# Reading a minibinder's interface with a PIN domain protein

The target is a PIN domain-containing protein from Ferroplasmaceae, possibly one domain of a longer chain. The binder is a helical minibinder of 73 residues.

Target sequence: MLRIVIDTNVILAMLYSHKSINISPSRKIYDLLVSDQLDAYWCDIFSGETIRIASTDPKLSKVKPPYFNSRFEEILNHMNDVKMDDINKVKLSLNWDPRDRYKINENDIYLAILAAITKSKYIITNDKKFIDAFNNTFENSTALACNPHKFISIENFL

Starting binder: DERMRKKIKIYLGAINYLSGKKLYEDAYNAAETLYEIVKNSGGNYQKVLDKIRSILKDLKKKIKEQRREERRR

Predicted structure:
Amino acid sequence: MLRIVIDTNVILAMLYSHKSINISPSRKIYDLLVSDQLDAYWCDIFSGETIRIASTDPKLSKVKPPYFNSRFEEILNHMNDVKMDDINKVKLSLNWDPRDRYKINENDIYLAILAAITKSKYIITNDKKFIDAFNNTFENSTALACNPHKFISIENFL
Amino acid sequence: DERMRKKIKIYLGAINYLSGKKLYEDAYNAAETLYEIVKNSGGNYQKVLDKIRSILKDLKKKIKEQRREERRR
């Protein structure tokens, strides 16, 4: 089973998608998740950031969950949690500012740690700075960081 | 219901994360959302609802304290 880590910006794209005839790369990933074709991983940082962003967007203000979050609930039902204790232990073992060595923002280092812990093959994100920093500097994982389009193309999920 | 237990776990973890970052208003909004999810489920989750009420009370106190500290600075 293909193991992946998914960034919050990809999940938000899945949640906002109302498409339509042309299926986006993010929608294809959603379809793969809910059909159990991917082993995806999350932690409390991931869910907390996703919930925070969705609730603070003016277009999404305080709309209540049954109508708003059916896709979010479905996505997480098909994902595997990683305990924050395990993430924090690895984070502490990094002994120095991740920005200085890995050039990865502090808020995003958990994605790299998740990929290392779970031995994920991909980190799927729309953040170009993270993609460049992770692929060039993070030695504790063999994962490839890439955007949804590249992921779908490499794995040939057309 | 296993799906409901998973929703509760997800939101409680998110609330704990947001509280740890001192994002108390965001944590409060997430706790209100969870309360509505559980209340509207039709199941017997009274212990969970009581826990969420306690969380909301604590967060409201922390929001008030944070606002007082901001006014003094």

The binder's first helix does most of the touching. Its K6, K7 and K9 meet the target around E73, N77 and D81, while I10, Y11, Y17 and L18 lie along a surface that includes target W42, E49, I51, R52 and L76. From the second helix, D26 reaches target R52.

Every structure here is predicted, and every effect on binding is a computational judgement of that predicted interface, with nothing measured. Each mutant is built on the running best and compared with it. Mutations are always in the binder, and residues numbered above 40 are the target's.

## 1. K6Q, Y11V, L23Q and I37V

Q: In the first helix, K6 hydrogen-bonds to the backbone of target L76 and N77, and Y11 rests on I51 and hydrogen-bonds to N69. Loop residue L23 grazes R52, and second-helix I37 grazes E73. What happens when all four change?

A: The modelled interface deteriorates sharply, and the binder has no reliable placement. This mutant alone cannot show which mutation is responsible.

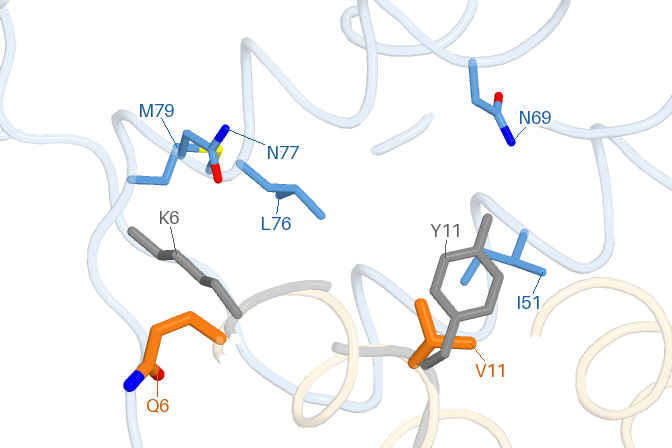
K6Q and Y11V overlaid on the earlier pose near target I51, N69, L76 and N77, with old side chains gray, new ones orange and target residues blue. The close-ups each come from a single predicted structure, whose polar contacts are dashed; only those that persist from model to model count as bonds in the text.

## 2. Y11V

Q: What if only Y11, the partner of target I51 and N69, becomes valine?

A: Again the modelled interface deteriorates severely, leaving no dependable pose. This mutation suffices to do the damage, probably because valine is too short to cover the surface that the ring spans.

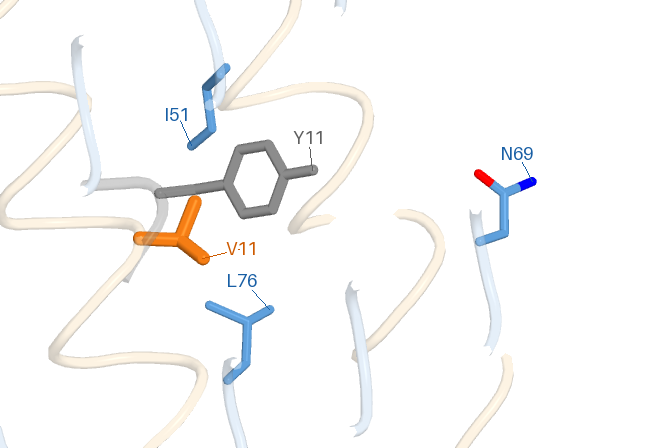
Y11V beside target I51, N69 and L76.

## 3. K7I and N29R

Q: K7 forms a salt bridge with target E73, while N29, in the second helix, has no consistent partner. How do isoleucine and arginine fare?

A: The modelled interface improves greatly, and this mutant becomes the running best. I7 lies against E73 without the salt bridge, and R29 reaches T56. The binder also repositions: R3 meets N77, K6 trades its backbone bond from L76 to M79, and Y11 leaves N69 for L76, while K9 loses its salt bridge to D81. Better seating may explain the gain, but neither mutation can be credited separately.

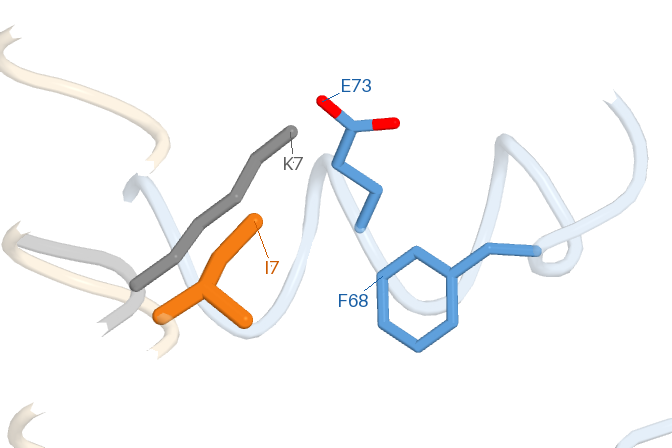
K7I beside target F68 and E73.

## 4. I10S, L23Y, D26P and I37R

Q: I10 rests on target L76, L23 brushes R52, D26 leans on R52, and I37 now touches F68. What do these four replacements bring?

A: The modelled interface improves, and all four are carried forward. S10 keeps L76 and hydrogen-bonds to D81, Y23 and P26 sit against R52, and R37 forms a salt bridge with E73. Nearby, Y11 gains F72, and A14 moves from I51 to S47. Polar partners for the two acidic residues plausibly help, though the gain belongs to the set.

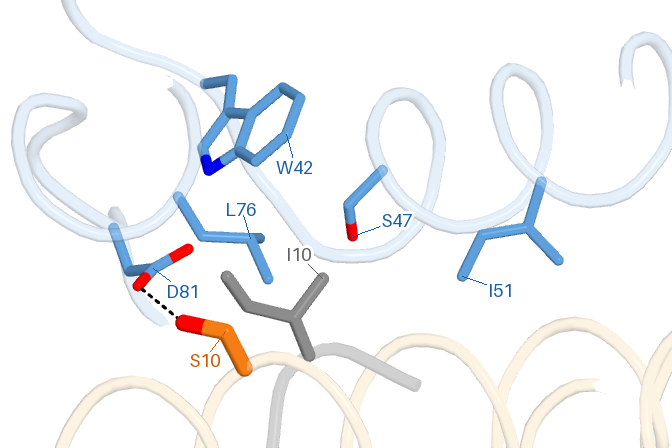
I10S among target W42, S47, I51, L76 and D81.

## 5. S10I, P26A, R29K and R37E

Q: S10 bonds to target D81, P26 touches R52, R29 now only skims S55 and T56, and R37 pairs with E73. What follows from replacing them together?

A: The modelled interface deteriorates, so the running best stays. A26 and K29 keep similar contacts, but I10 cannot bond to D81, and E37 turns toward P66 and N69. Losing that bond and bringing a negative charge near E73 are both plausible causes.

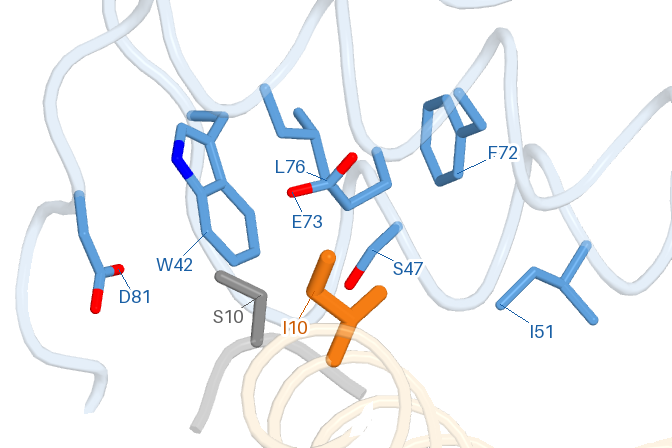
S10I with target W42, I51, E73, L76 and D81.

## 6. I7N and R37K

Q: I7 lies against target E73, and R37 forms a salt bridge with it. How do asparagine and lysine compare?

A: The modelled interface is essentially unchanged, and the mutant is not kept. N7 touches L76 and hydrogen-bonds to N77, while K37 preserves the salt bridge. Position 7 apparently need not be hydrophobic, and either positive side chain seems to serve at 37.

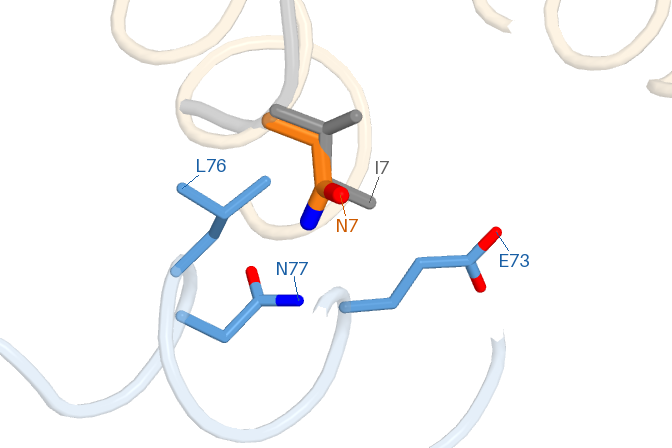
I7N near target E73, L76 and N77.

## 7. A14G

Q: A14, in the first helix, sets its methyl group against target S47. What happens without that group?

A: A large deterioration of the modelled interface follows. G14 makes only faint contact with D44, S47 and G48, while S10 loses its bond to D81 and Y11 loses F72. The methyl probably fills a small space, and glycine may also loosen the helix.

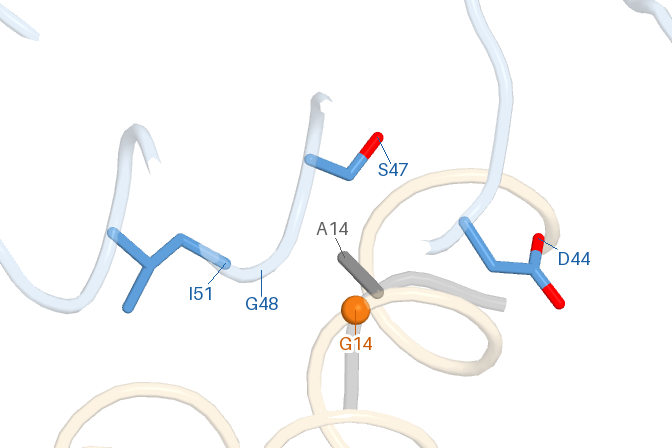
A14G facing target D44, S47, G48 and I51.

## 8. A14S

Q: What if the same alanine, against target S47, gains a hydroxyl?

A: The modelled interface deteriorates, though less than with glycine. S14 hydrogen-bonds to S47, but K6 loses its contacts with N77 and M79. This close-fitting spot seems to prefer a plain methyl, even over a new hydrogen bond.

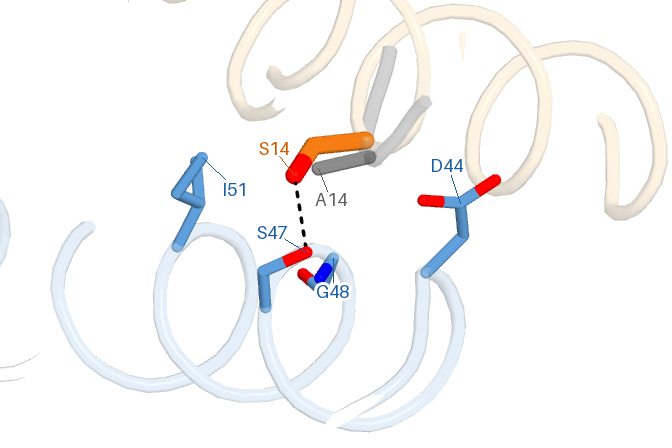
A14S facing target D44, S47, G48 and I51.

## 9. R29H

Q: R29 skims target S55 and T56. What does histidine do there?

A: The modelled interface holds about level, and arginine stays. H29 finds no lasting partner, which suggests that this peripheral position contributes little in the current design.

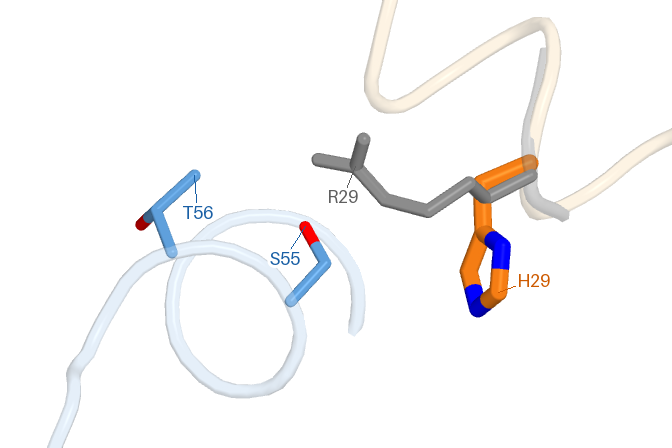
R29H near target S55 and T56.

## 10. R3K, A14V, P26K and R37E

Q: R3, early in the first helix, forms salt bridges with target E73 and E74 and touches N77. A14 meets S47, P26 meets R52, and R37 pairs with E73. How does this combination fare?

A: The modelled interface deteriorates badly, and no trustworthy pose emerges. Valine may crowd position 14, while K26 and E37 each put a like charge near the old residue's partner. Their effects cannot be separated.

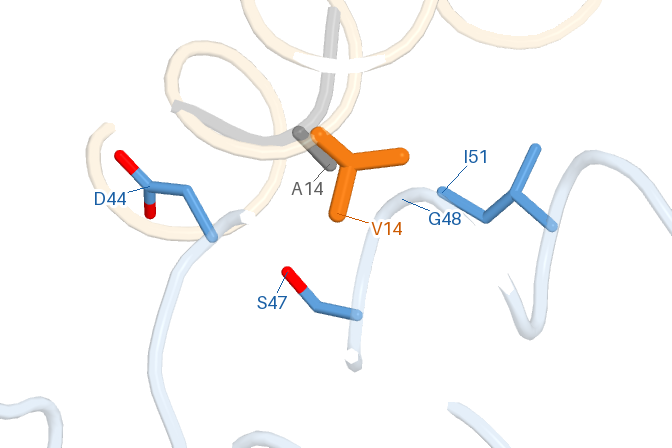
A14V overlaid on the earlier pose, with target D44, S47, G48 and I51.

## 11. Y17D

Q: Y17, in the first helix, covers target D44, I45, G48 and E49 and hydrogen-bonds to E49. What does aspartate make of this site?

A: The modelled interface deteriorates steeply, with the binder's position left uncertain. Aspartate probably fails twice over, removing a broad ring and placing a negative charge near D44 and E49.

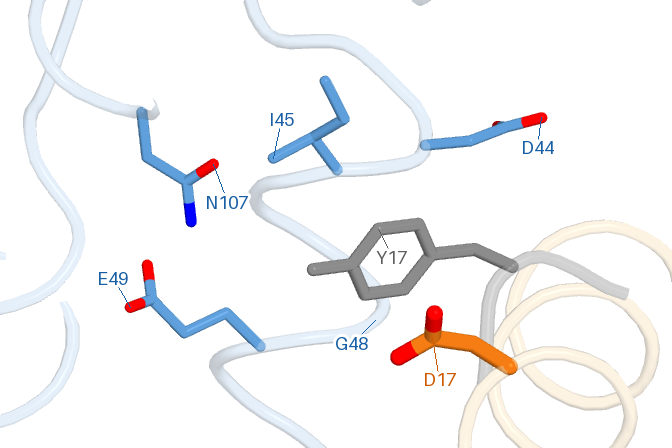
Y17D with target D44, I45, G48, E49 and N107.

## 12. A30G

Q: A30, in the second helix, rests against target I51. What happens when it loses its methyl?

A: The modelled interface improves, making this the running best. G30 only brushes I51, and K6 regains a hydrogen bond to the backbone of N77. The extra room may let the binder settle, but the contacts offer no clear explanation.

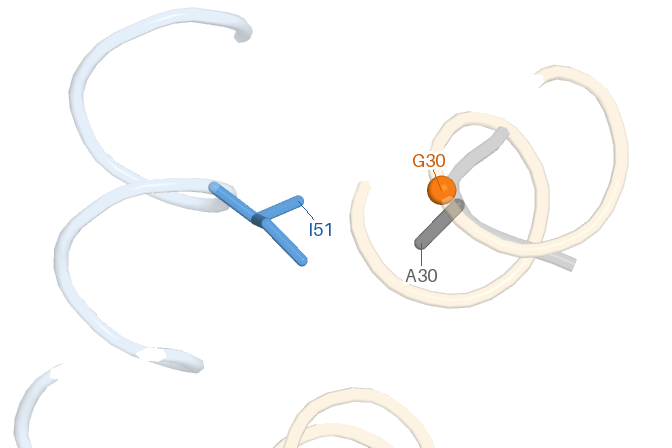
A30G beside target I51.

## 13. R3Y, Y11I, Y17R and R37F

Q: R3 and R37 form salt bridges with target E74 and E73, respectively. Y11 lies on I51, F72 and L76, and Y17 covers the patch around E49. What comes of changing all four?

A: The modelled interface deteriorates heavily, and the prediction settles on no credible pose. Both tyrosines and both salt bridges go at once. The damage fits the earlier single mutations at 11 and 17, without singling out a cause.

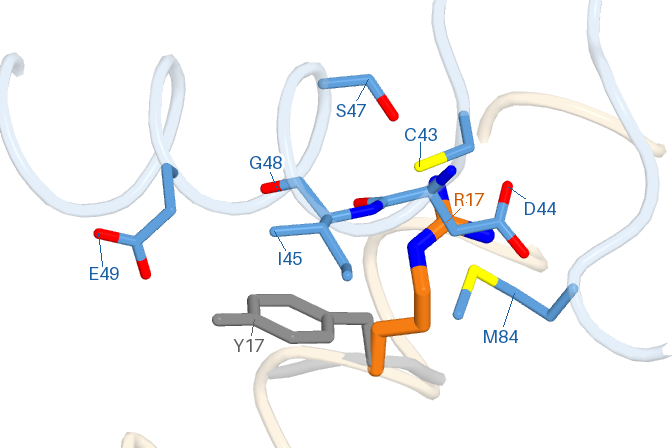
Y17R overlaid on the earlier pose, with target D44, I45, G48 and E49.

## 14. R3K and A14Q

Q: R3 pairs with target E74 and touches N77, while A14 sits against S47. How do lysine and glutamine do?

A: Here the modelled interface deteriorates drastically, with no reliable placement. Lysine keeps the charge, so glutamine's bulk at 14 is the likelier culprit, although R3K is never tested alone.

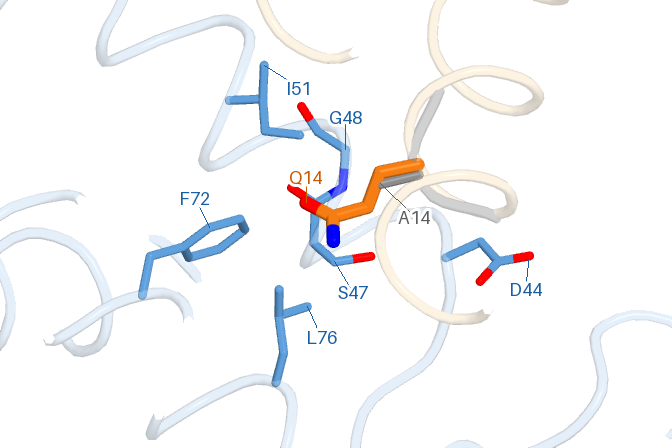
A14Q overlaid on the earlier pose, with target D44, S47, G48 and I51.

## 15. S10F and P26W

Q: S10 touches target L76 and bonds to D81, and P26 lies against R52 and T56. What do aromatic rings do here?

A: The modelled interface deteriorates greatly. W26 keeps the same partners, and F10 spreads across W42, F46, S47, T50, I51, F72 and L76. However, the serine's bond to D81 is gone, Y11 loses F72 and L76, and Y17 no longer rests on E49. F10 may be displacing Y11, though W26 could share the blame.

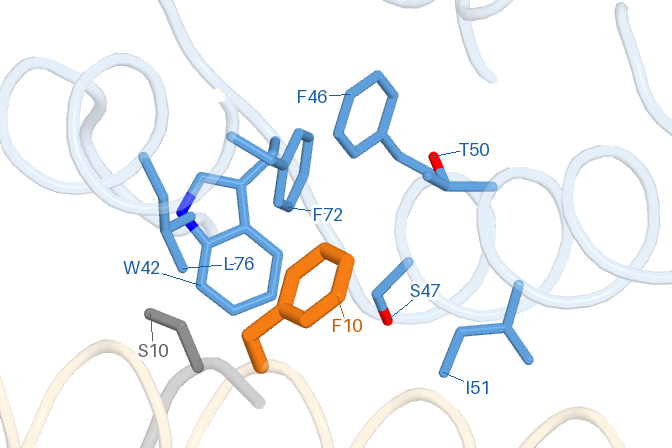
S10F among target W42, F46, S47, T50, I51, F72 and L76.

## 16. S10A, A14E, Y17H and L18D

Q: Along the first helix, S10 bonds to target D81, A14 meets S47, Y17 bonds to E49, and L18 rests on G48, I51 and R52. What happens when this face is rewritten?

A: The deterioration of the modelled interface is severe, and no pose can be trusted. The new acids may be repelled by D44 and E49, and L18's hydrophobic contact is given up, but no mutation is isolated.

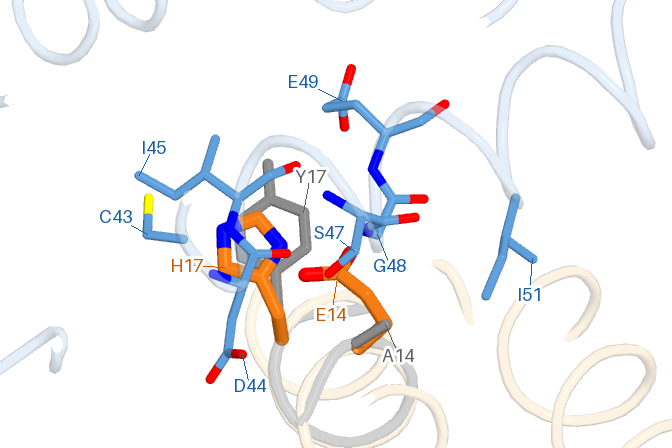
Y17H and A14E overlaid on the earlier pose, with target D44, S47, G48, E49 and I51.

## The resulting design

The overall best is mutant 12, which carries K7I, I10S, L23Y, D26P, N29R, A30G and I37R. Its interface is predicted with confidence and is greatly improved over the starting model.

Final binder: DERMRKIIKSYLGAINYLSGKKYYEPAYRGAETLYERVKNSGGNYQKVLDKIRSILKDLKKKIKEQRREERRR

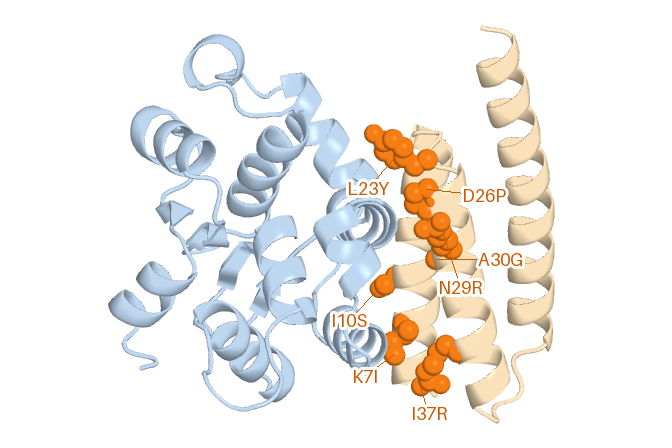
The final complex, with the target pale blue, the binder pale orange and side chains that differ from the start as orange spheres.

## What this target wants

The predictions favor a first helix with tyrosine at 11, over target I51, F72 and L76, and tyrosine at 17, over the patch from D44 to E49. Between them, alanine at 14 fits against S47 better than glycine or serine. L18 covers G48, I51 and R52, though it is never changed alone.

Around this core, the favored design offers polar partners: serine at 10 for D81, K6 for the backbone of N77 and M79, and positive side chains at 3 and 37 for E74 and E73. Y23 and P26 lie against R52. These choices rest on grouped mutations and are less certain. Glycine is preferred to alanine at 30, while positions 7 and 29 appear more tolerant.

The predictions argue against trading either central tyrosine for a short side chain, and more tentatively against bulk at 10 or 14. They also disfavor acidic residues facing D44, E49 or E73. An added contact seems worthwhile only when the central residues stay seated.